# Designing a minibinder for ribosomal protein eL22

The target is the large ribosomal subunit protein eL22 of placental mammals.

Target sequence: MAPVKKLVAKGGKKKKQVLKFTLDCTHPVEDGIMDAANFEQFLQERIKVNGKAGNLGGGVVTIERSKSKITVTSEVPFSKRYLKYLTKKYLKKNNLRDWLRVVANSKESYELRYFQINQDEEEEEDED

Starting binder sequence: GEEEEEEIRRYERKIELALKKGNAKELKKLLKKIRRKAKRNKKFRYLFIKAIKAYIKLIRKQKQ

The predicted pose of the binder on its target:
Amino acid sequence: MAPVKKLVAKGGKKKKQVLKFTLDCTHPVEDGIMDAANFEQFLQERIKVNGKAGNLGGGVVTIERSKSKITVTSEVPFSKRYLKYLTKKYLKKNNLRDWLRVVANSKESYELRYFQINQDEEEEEDED
Amino acid sequence: GEEEEEEIRRYERKIELALKKGNAKELKKLLKKIRRKAKRNKKFRYLFIKAIKAYIKLIRKQKQ
């Protein structure tokens, strides 16, 4: 019996190079100074794909929110730095830029943290 | 220790007063002073976050 030729459309399954980035807004959202749904909508309206904003490239970029974390998934090349840029724009528009920093806490994620006075970011050993 | 707690309460009252008066400039000044103290004191750090919330609410209201 010959193996089934399911005729999987090879052209549509290149390498599954799906990029996924997460924005963790837990602190400012739980503190009540930022609205995660509003930020999600801002990203939907501002992310440009091929020079056009507002439609997420017809669906090649998707945005999902789980509580206070926003995940941006892209099937096309998409810059993590571009996401940081848009996040900073949102913070400035909402008068949060003086108090919040966008910090890369992994290769694929950002976190919003409160700004330190002298910009020392090394207080992560404050568990003692 | 007791003087430090009294200082925090004084700032809390000043923040509340500035918020009631709608004085965003004064509230921002207080925030800068509290930020400096929050660097070394957990109690001032909590106050700082609380005051940020008040400040943001105030400016959003005034921008409307």

All structures here are computed, and every statement about binding is a prediction from a modeled interface, not a measurement.

## The helices facing the target

The first variant, R35Y+K53W, is predicted to bind far worse than the starting design. In that design, the binder's Arg35 (helix 2) grazes target Asp98 and Trp99, while Lys53 (helix 3) hydrogen-bonds to the backbone of target Asp31 and lies against Ile33. The variant cannot be placed reliably, perhaps because bulky rings suit these sites less than flexible, positive side chains.

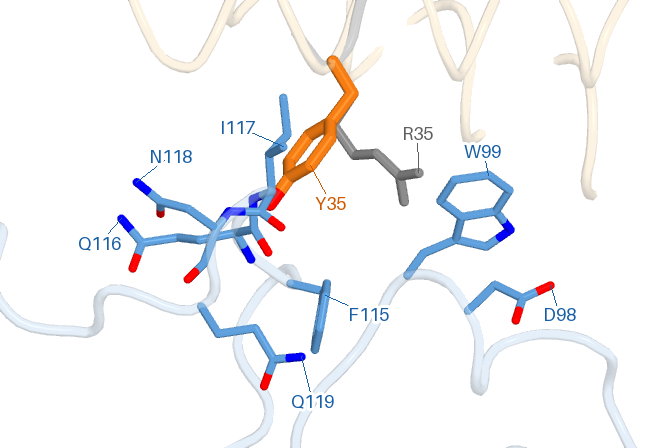
R35Y, overlaid on the earlier pose near target Asp98, Trp99 and Phe115, with the old side chain gray, the new one orange and target residues blue. Here and below, any dashes link polar atoms that lie close in one sampled model; the description keeps to bonds found in a majority of the models.

I56E+K63R ranks lower. The binder's Ile56 rests on target Leu96, whereas Lys63 only brushes target Asn95. The new pose is uncertain, but putting a charge against a leucine is a plausible cost.

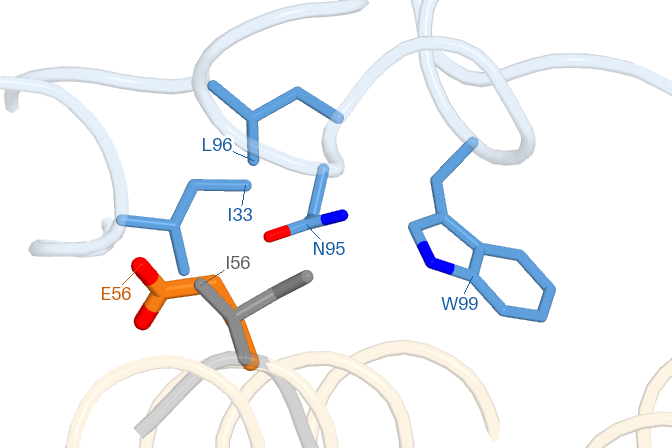
I56E, overlaid on the earlier pose near target Ile33, Asn95 and Leu96.

R10E+R40H is expected to enhance affinity greatly and becomes the baseline, the design on which further changes are made. Neither position, in helices 1 and 2 respectively, holds a steady target contact before or after. The pose shifts, however: binder Lys28 now packs against target Asp98, Arg35 meets target Phe115, and Arg45 forms a salt bridge with target Asp31. The contacts do not reveal why it shifts.

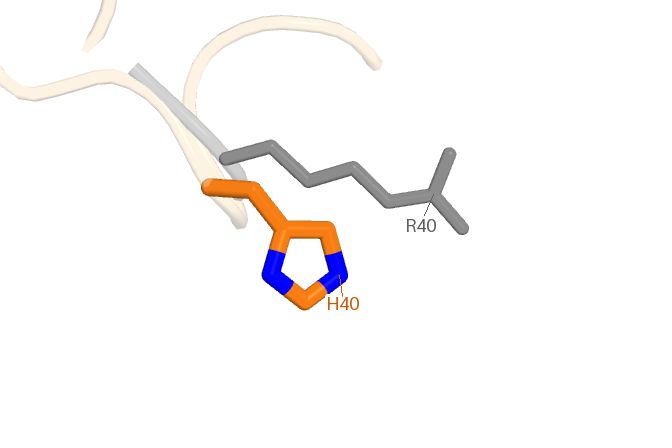
R40H, with the old binder overlaid on the new pose and no target residue close enough to draw.

## Around the target's Trp99 and Tyr114

With F48Y+I49V, predicted binding falls sharply. In helix 3, the binder's Phe48 lies against target Trp99, but tyrosine there contacts target Ile117 instead. Val49 keeps isoleucine's contacts with target Asp31 and Tyr114, while binder Ile52 loses target Ile33. The pair appears to loosen the hydrophobic packing.

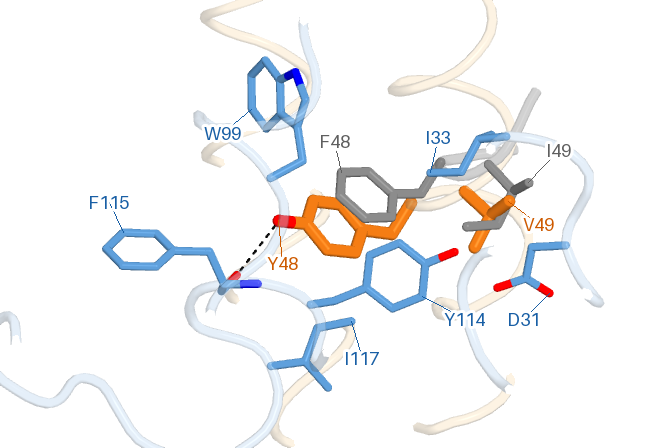
F48Y+I49V among target Asp31, Trp99, Tyr114 and Ile117.

R36S+Y55L also ranks far lower. The baseline's Arg36 leans on target Ile117 and its Tyr55 on target Trp99, but the variant finds no dependable pose. Losing an aromatic partner for the tryptophan may matter, although the two changes cannot be separated.

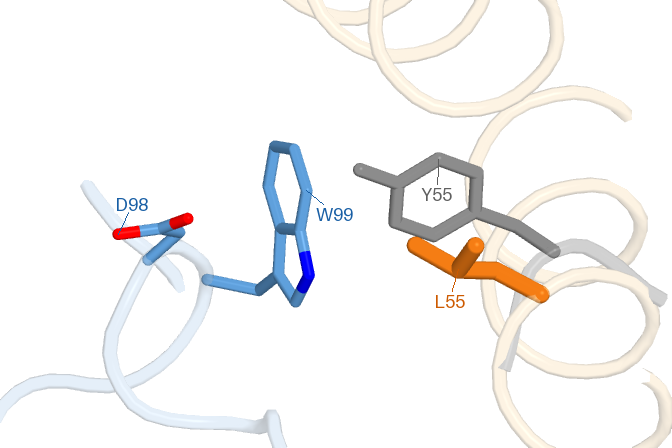
Y55L near target Asp98 and Trp99.

K37I+I49Q+K63S is predicted to diminish binding severely. Binder position 37 has no steady contact either way, and position 63 had little to lose. Gln49 gains a hydrogen bond to target Asp31 but leaves target Tyr114, as does binder Ile52, and Lys53 loses its backbone bond. The new polar contact seems poor compensation.

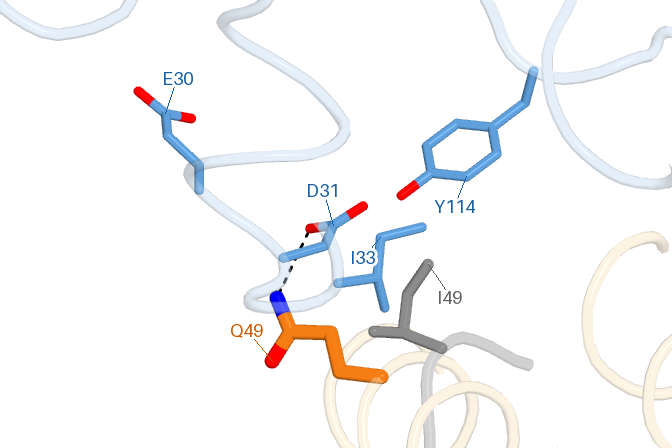
I49Q near target Asp31, Ile33 and Tyr114.

R36K+R60Q leaves predicted binding about the same, and the baseline stays. Binder position 36 gives up target Ile117, and position 60 gives up a faint touch on target Asn94 and Asn95. Both contacts look dispensable in this pose, which casts more suspicion on Y55L in the earlier pair.

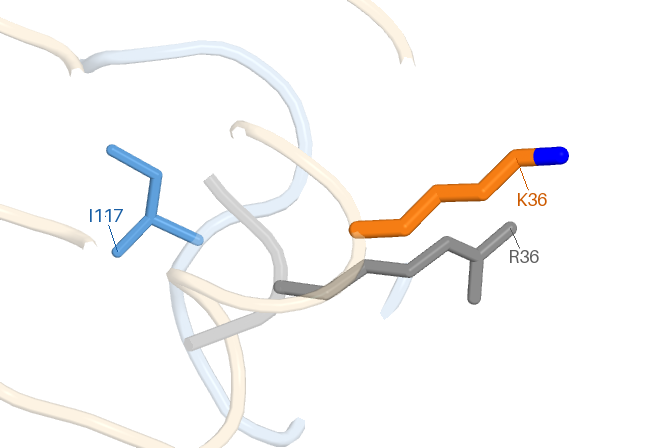
R36K beside target Ile117.

R35H+R36D+K37P is expected to reduce affinity drastically. The binder's Arg35 and Arg36 had met target Phe115 and Ile117; now the binder has no trustworthy placement. Proline may disrupt helix 2, and removing three positive charges near target Asp98 may add to the damage.

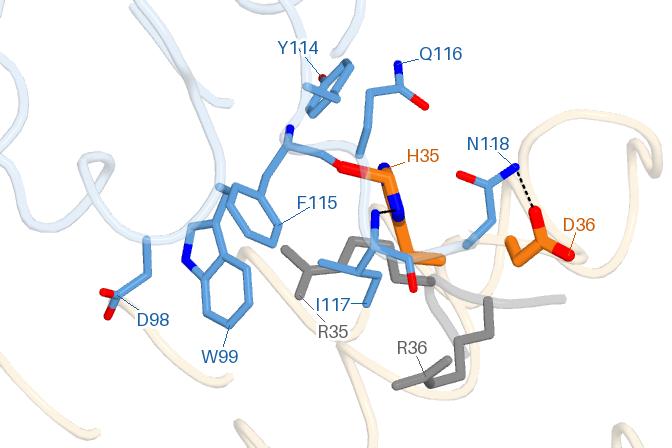
R35H+R36D near target Asp98, Phe115 and Ile117.

## The target's Asn94 to Asp98 stretch

I56L+I59V is predicted to bind better and is carried forward. Both changes keep helix 3 hydrophobic. The binder's Leu56 retains target Leu96 and also reaches Asn95, which the smaller Val59 still touches. Target Ile33 trades binder Lys53 for Ile49, and Arg60 in this baseline hydrogen-bonds to the backbone of target Asn94. A closer fit of shapes may explain the gain.

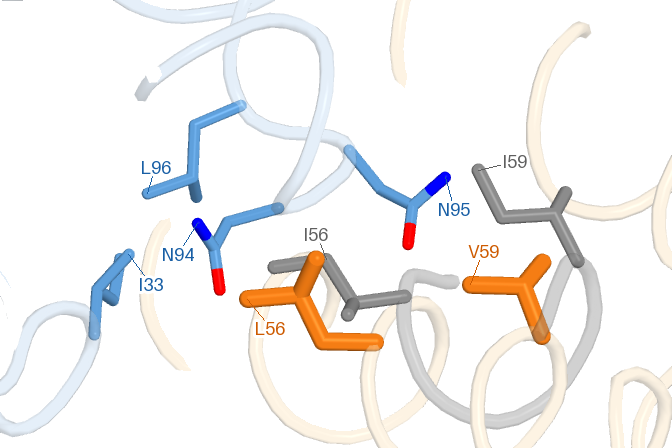
I56L+I59V against target Asn95 and Leu96.

F48M+R60T+K63L ranks far below the new baseline. The binder's Met48 contacts target Tyr114 in place of phenylalanine's partners, Trp99 and Ile117. Thr60 loses the bond to target Asn94, and Leu63 makes no steady contact. Both replacements of Phe48 thus abandon the tryptophan, suggesting that its plain ring fits particularly well.

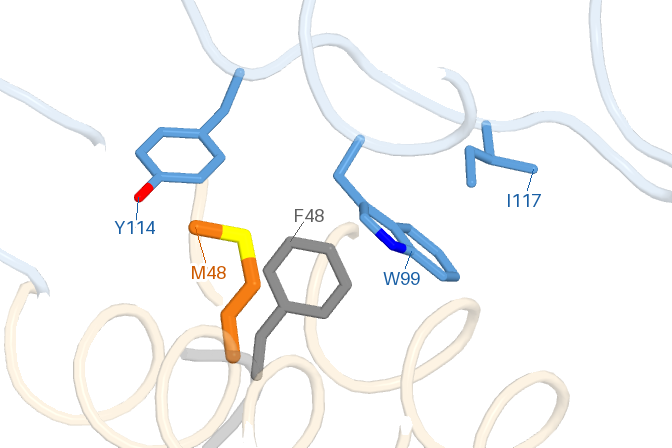
F48M among target Trp99, Tyr114 and Ile117.

For K28R+L56K, the prediction is much weaker binding. In helix 2, the binder's Arg28 preserves the salt bridge to target Asp98 but packs less against it. Lys56 still touches target Leu96 and hydrogen-bonds to the backbone of target Ile33, while binder Arg60 loses its bond to Asn94. Together with the glutamate variant, this suggests that position 56 dislikes either charge.

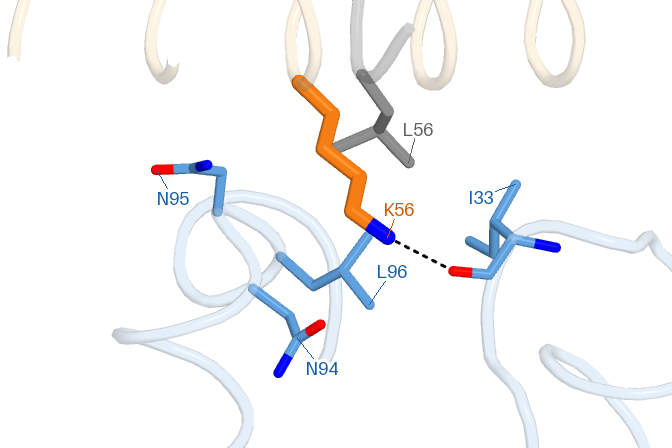
L56K near target Ile33, Asn94 and Leu96.

## The flanks at the target's Ile117, Asp98 and Asp31

E3R+K39R+K63Q is predicted to boost binding and becomes the baseline. In helix 2, the binder's Lys39 barely reached target Gln116 and Ile117, whereas the longer Arg39 packs against both. Position 3 stays away from the target, and Gln63 only skims target Asn95. Arg39 is the likeliest contributor, though it is not tested alone.

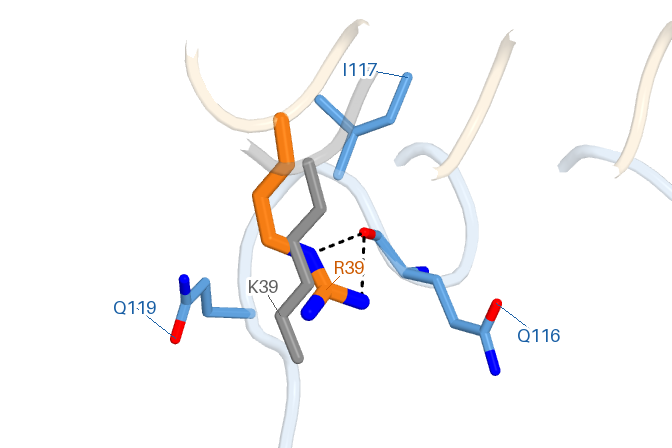
K39R near target Gln116 and Ile117.

K28Q+R60Q is expected to reduce affinity. The binder's neutral Gln28 keeps target Trp99 but loses the salt bridge to Asp98, and Gln60 loses the backbone bond to target Asn94. A new hydrogen bond from binder Gln63 to target Asn95 apparently falls short of compensating. When R60Q appeared earlier without cost, Arg60 had no such bond to lose.

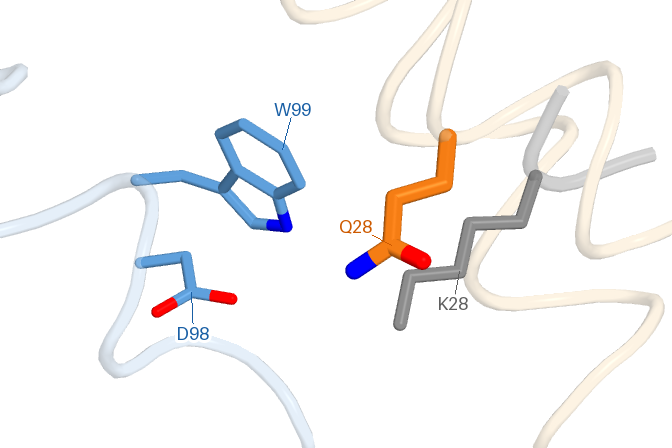
K28Q beside target Asp98 and Trp99.

K28H+R35M ranks lower too. The binder's His28 replaces the salt bridge to target Asp98 with a hydrogen bond. Met35 packs against target Trp99, Phe115 and Ile117, but cannot reproduce arginine's bond to the Asp98 backbone. Extra nonpolar contact seems not to replace these polar anchors.

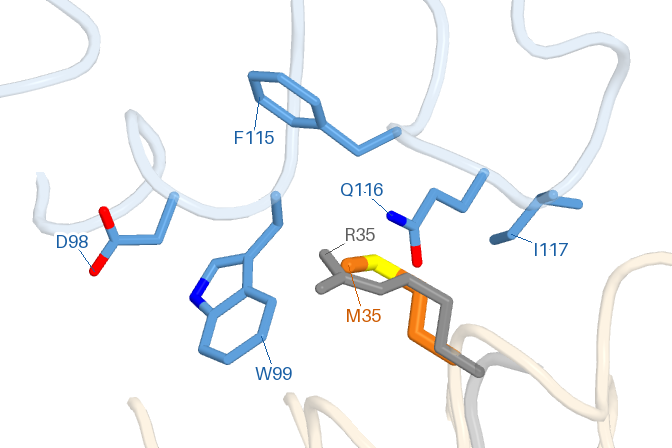
R35M among target Asp98, Trp99, Phe115 and Ile117.

R45H+K53R is predicted to bind worse. The binder's shorter, mostly neutral His45 loses the salt bridge to target Asp31. Arg53 keeps the bond to that residue's backbone but no longer lies against target Gly32 and Ile33. Either loss could contribute.

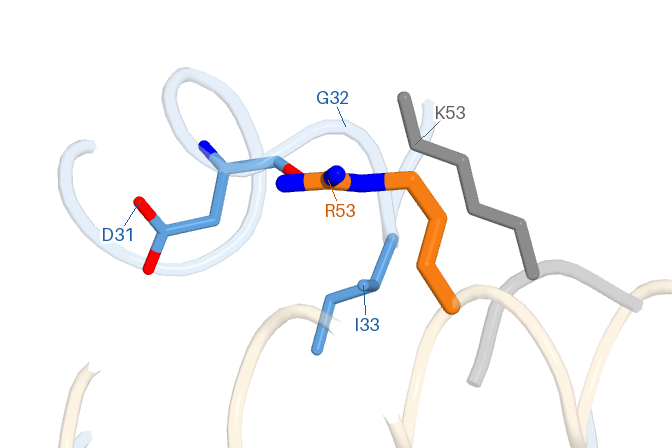
K53R beside target Asp31, Gly32 and Ile33.

Predicted binding also declines with R39Y+R60K. The binder's Tyr39 holds target Gln116 but not Ile117, and Lys60 makes no steady contact. Keeping the charge at position 60 does not keep the bond to target Asn94, which may need arginine's reach.

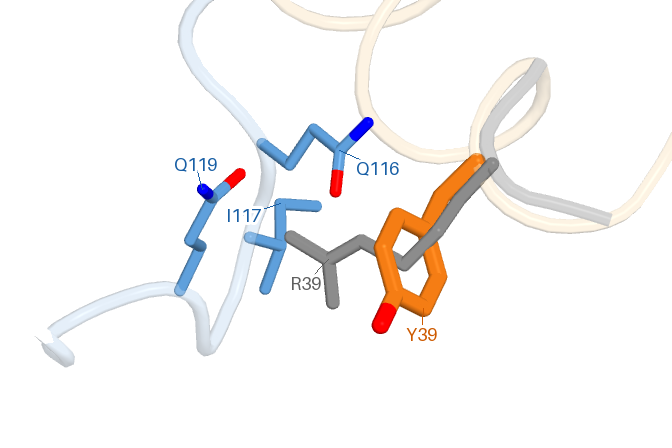
R39Y near target Gln116 and Ile117.

E2G+K29R+R35Q ranks below the baseline. Binder positions 2 and 29 have no steady target contact in either design. Gln35 hydrogen-bonds to the backbone of target Phe115 instead of Asp98 and loses arginine's packing on Phe115 and Gln116, the most evident cost.

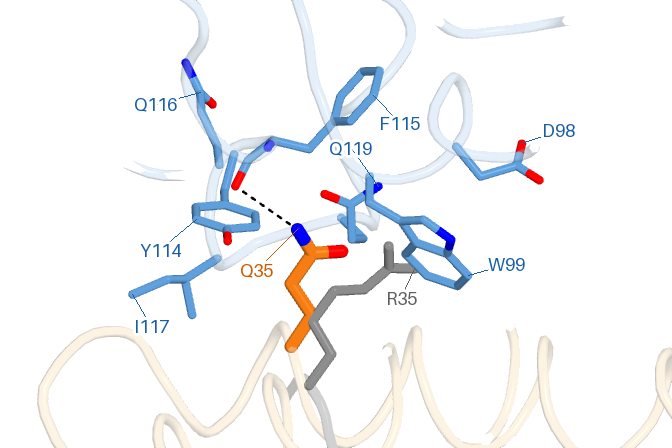
R35Q near target Asp98, Phe115 and Gln116.

## Helix 3 along the target's Asp31 to Ile33 stretch

R45Q+I49K+K53D is predicted to bind far worse. The binder's Lys49 keeps isoleucine's packing and adds a salt bridge to target Asp31, but Gln45 loses the existing bridge and Asp53 loses its hold on the target. Asp53 also brings negative charge toward the target's aspartate, so repulsion may contribute.

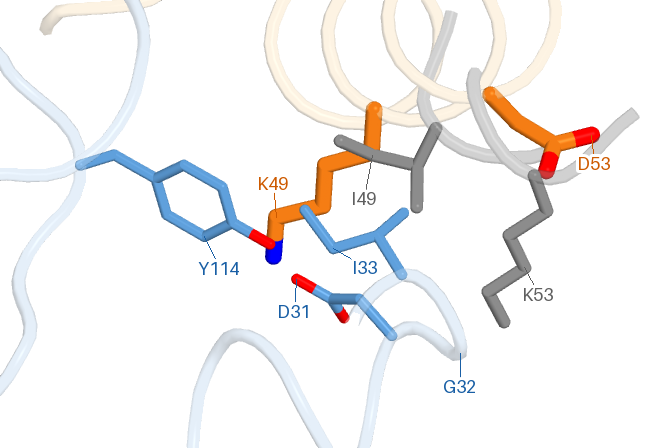
I49K+K53D near target Asp31, Ile33 and Tyr114.

N41S+I52L is expected to enhance affinity and is kept. Binder position 41, in a loop, has no steady target contact before or after. Leu52 retains target Ile33 and Trp99 but releases Tyr114; elsewhere, binder Lys32 gains target Trp99 and Arg39 loses Ile117. Leucine may sit more comfortably in the helix, but the contacts alone do not explain the gain.

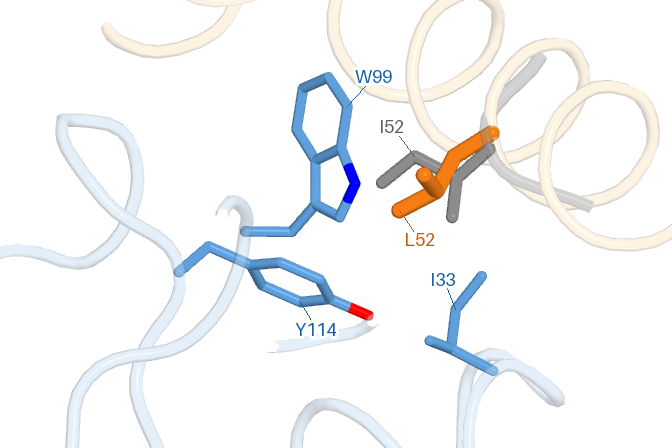
I52L among target Ile33, Trp99 and Tyr114.

## The whole interface

This last variant is the best overall, ranking far above the start with a confidently predicted interface. It carries E3R+R10E+K39R+R40H+N41S+I52L+I56L+I59V+K63Q.

Final binder sequence: GEREEEEIREYERKIELALKKGNAKELKKLLKKIRRKARHSKKFRYLFIKALKAYLKLVRKQQQ

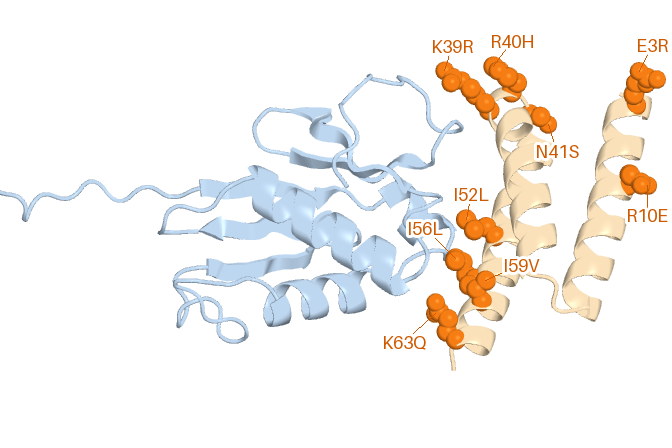
The final complex, with the target pale blue, the binder pale orange and side chains that differ from the start as orange spheres.

The predictions favor a hydrophobic center around target Trp99, supplied by the binder's Leu31, Phe48, Leu52 and Tyr55 and bordered by Lys28 and Lys32. Beside it, they favor aliphatic binder residues: Ile49 against target Tyr114, Leu56 against target Ile33 and Leu96, and Val59 against target Asn95.

Around that center, they favor long, positive side chains. The binder's Lys28 and Arg45 form salt bridges with target Asp98 and Asp31, while its Arg35, Lys53 and Arg60 bond to the target backbone at Asp98, Asp31 and Asn94, respectively.

They disfavor replacing the rings at binder positions 48 and 55, putting polar or charged residues at 49 or 56, neutralizing or reversing the positive anchors, and introducing proline into helix 2. Because every variant combines changes, these preferences for single positions remain inferences.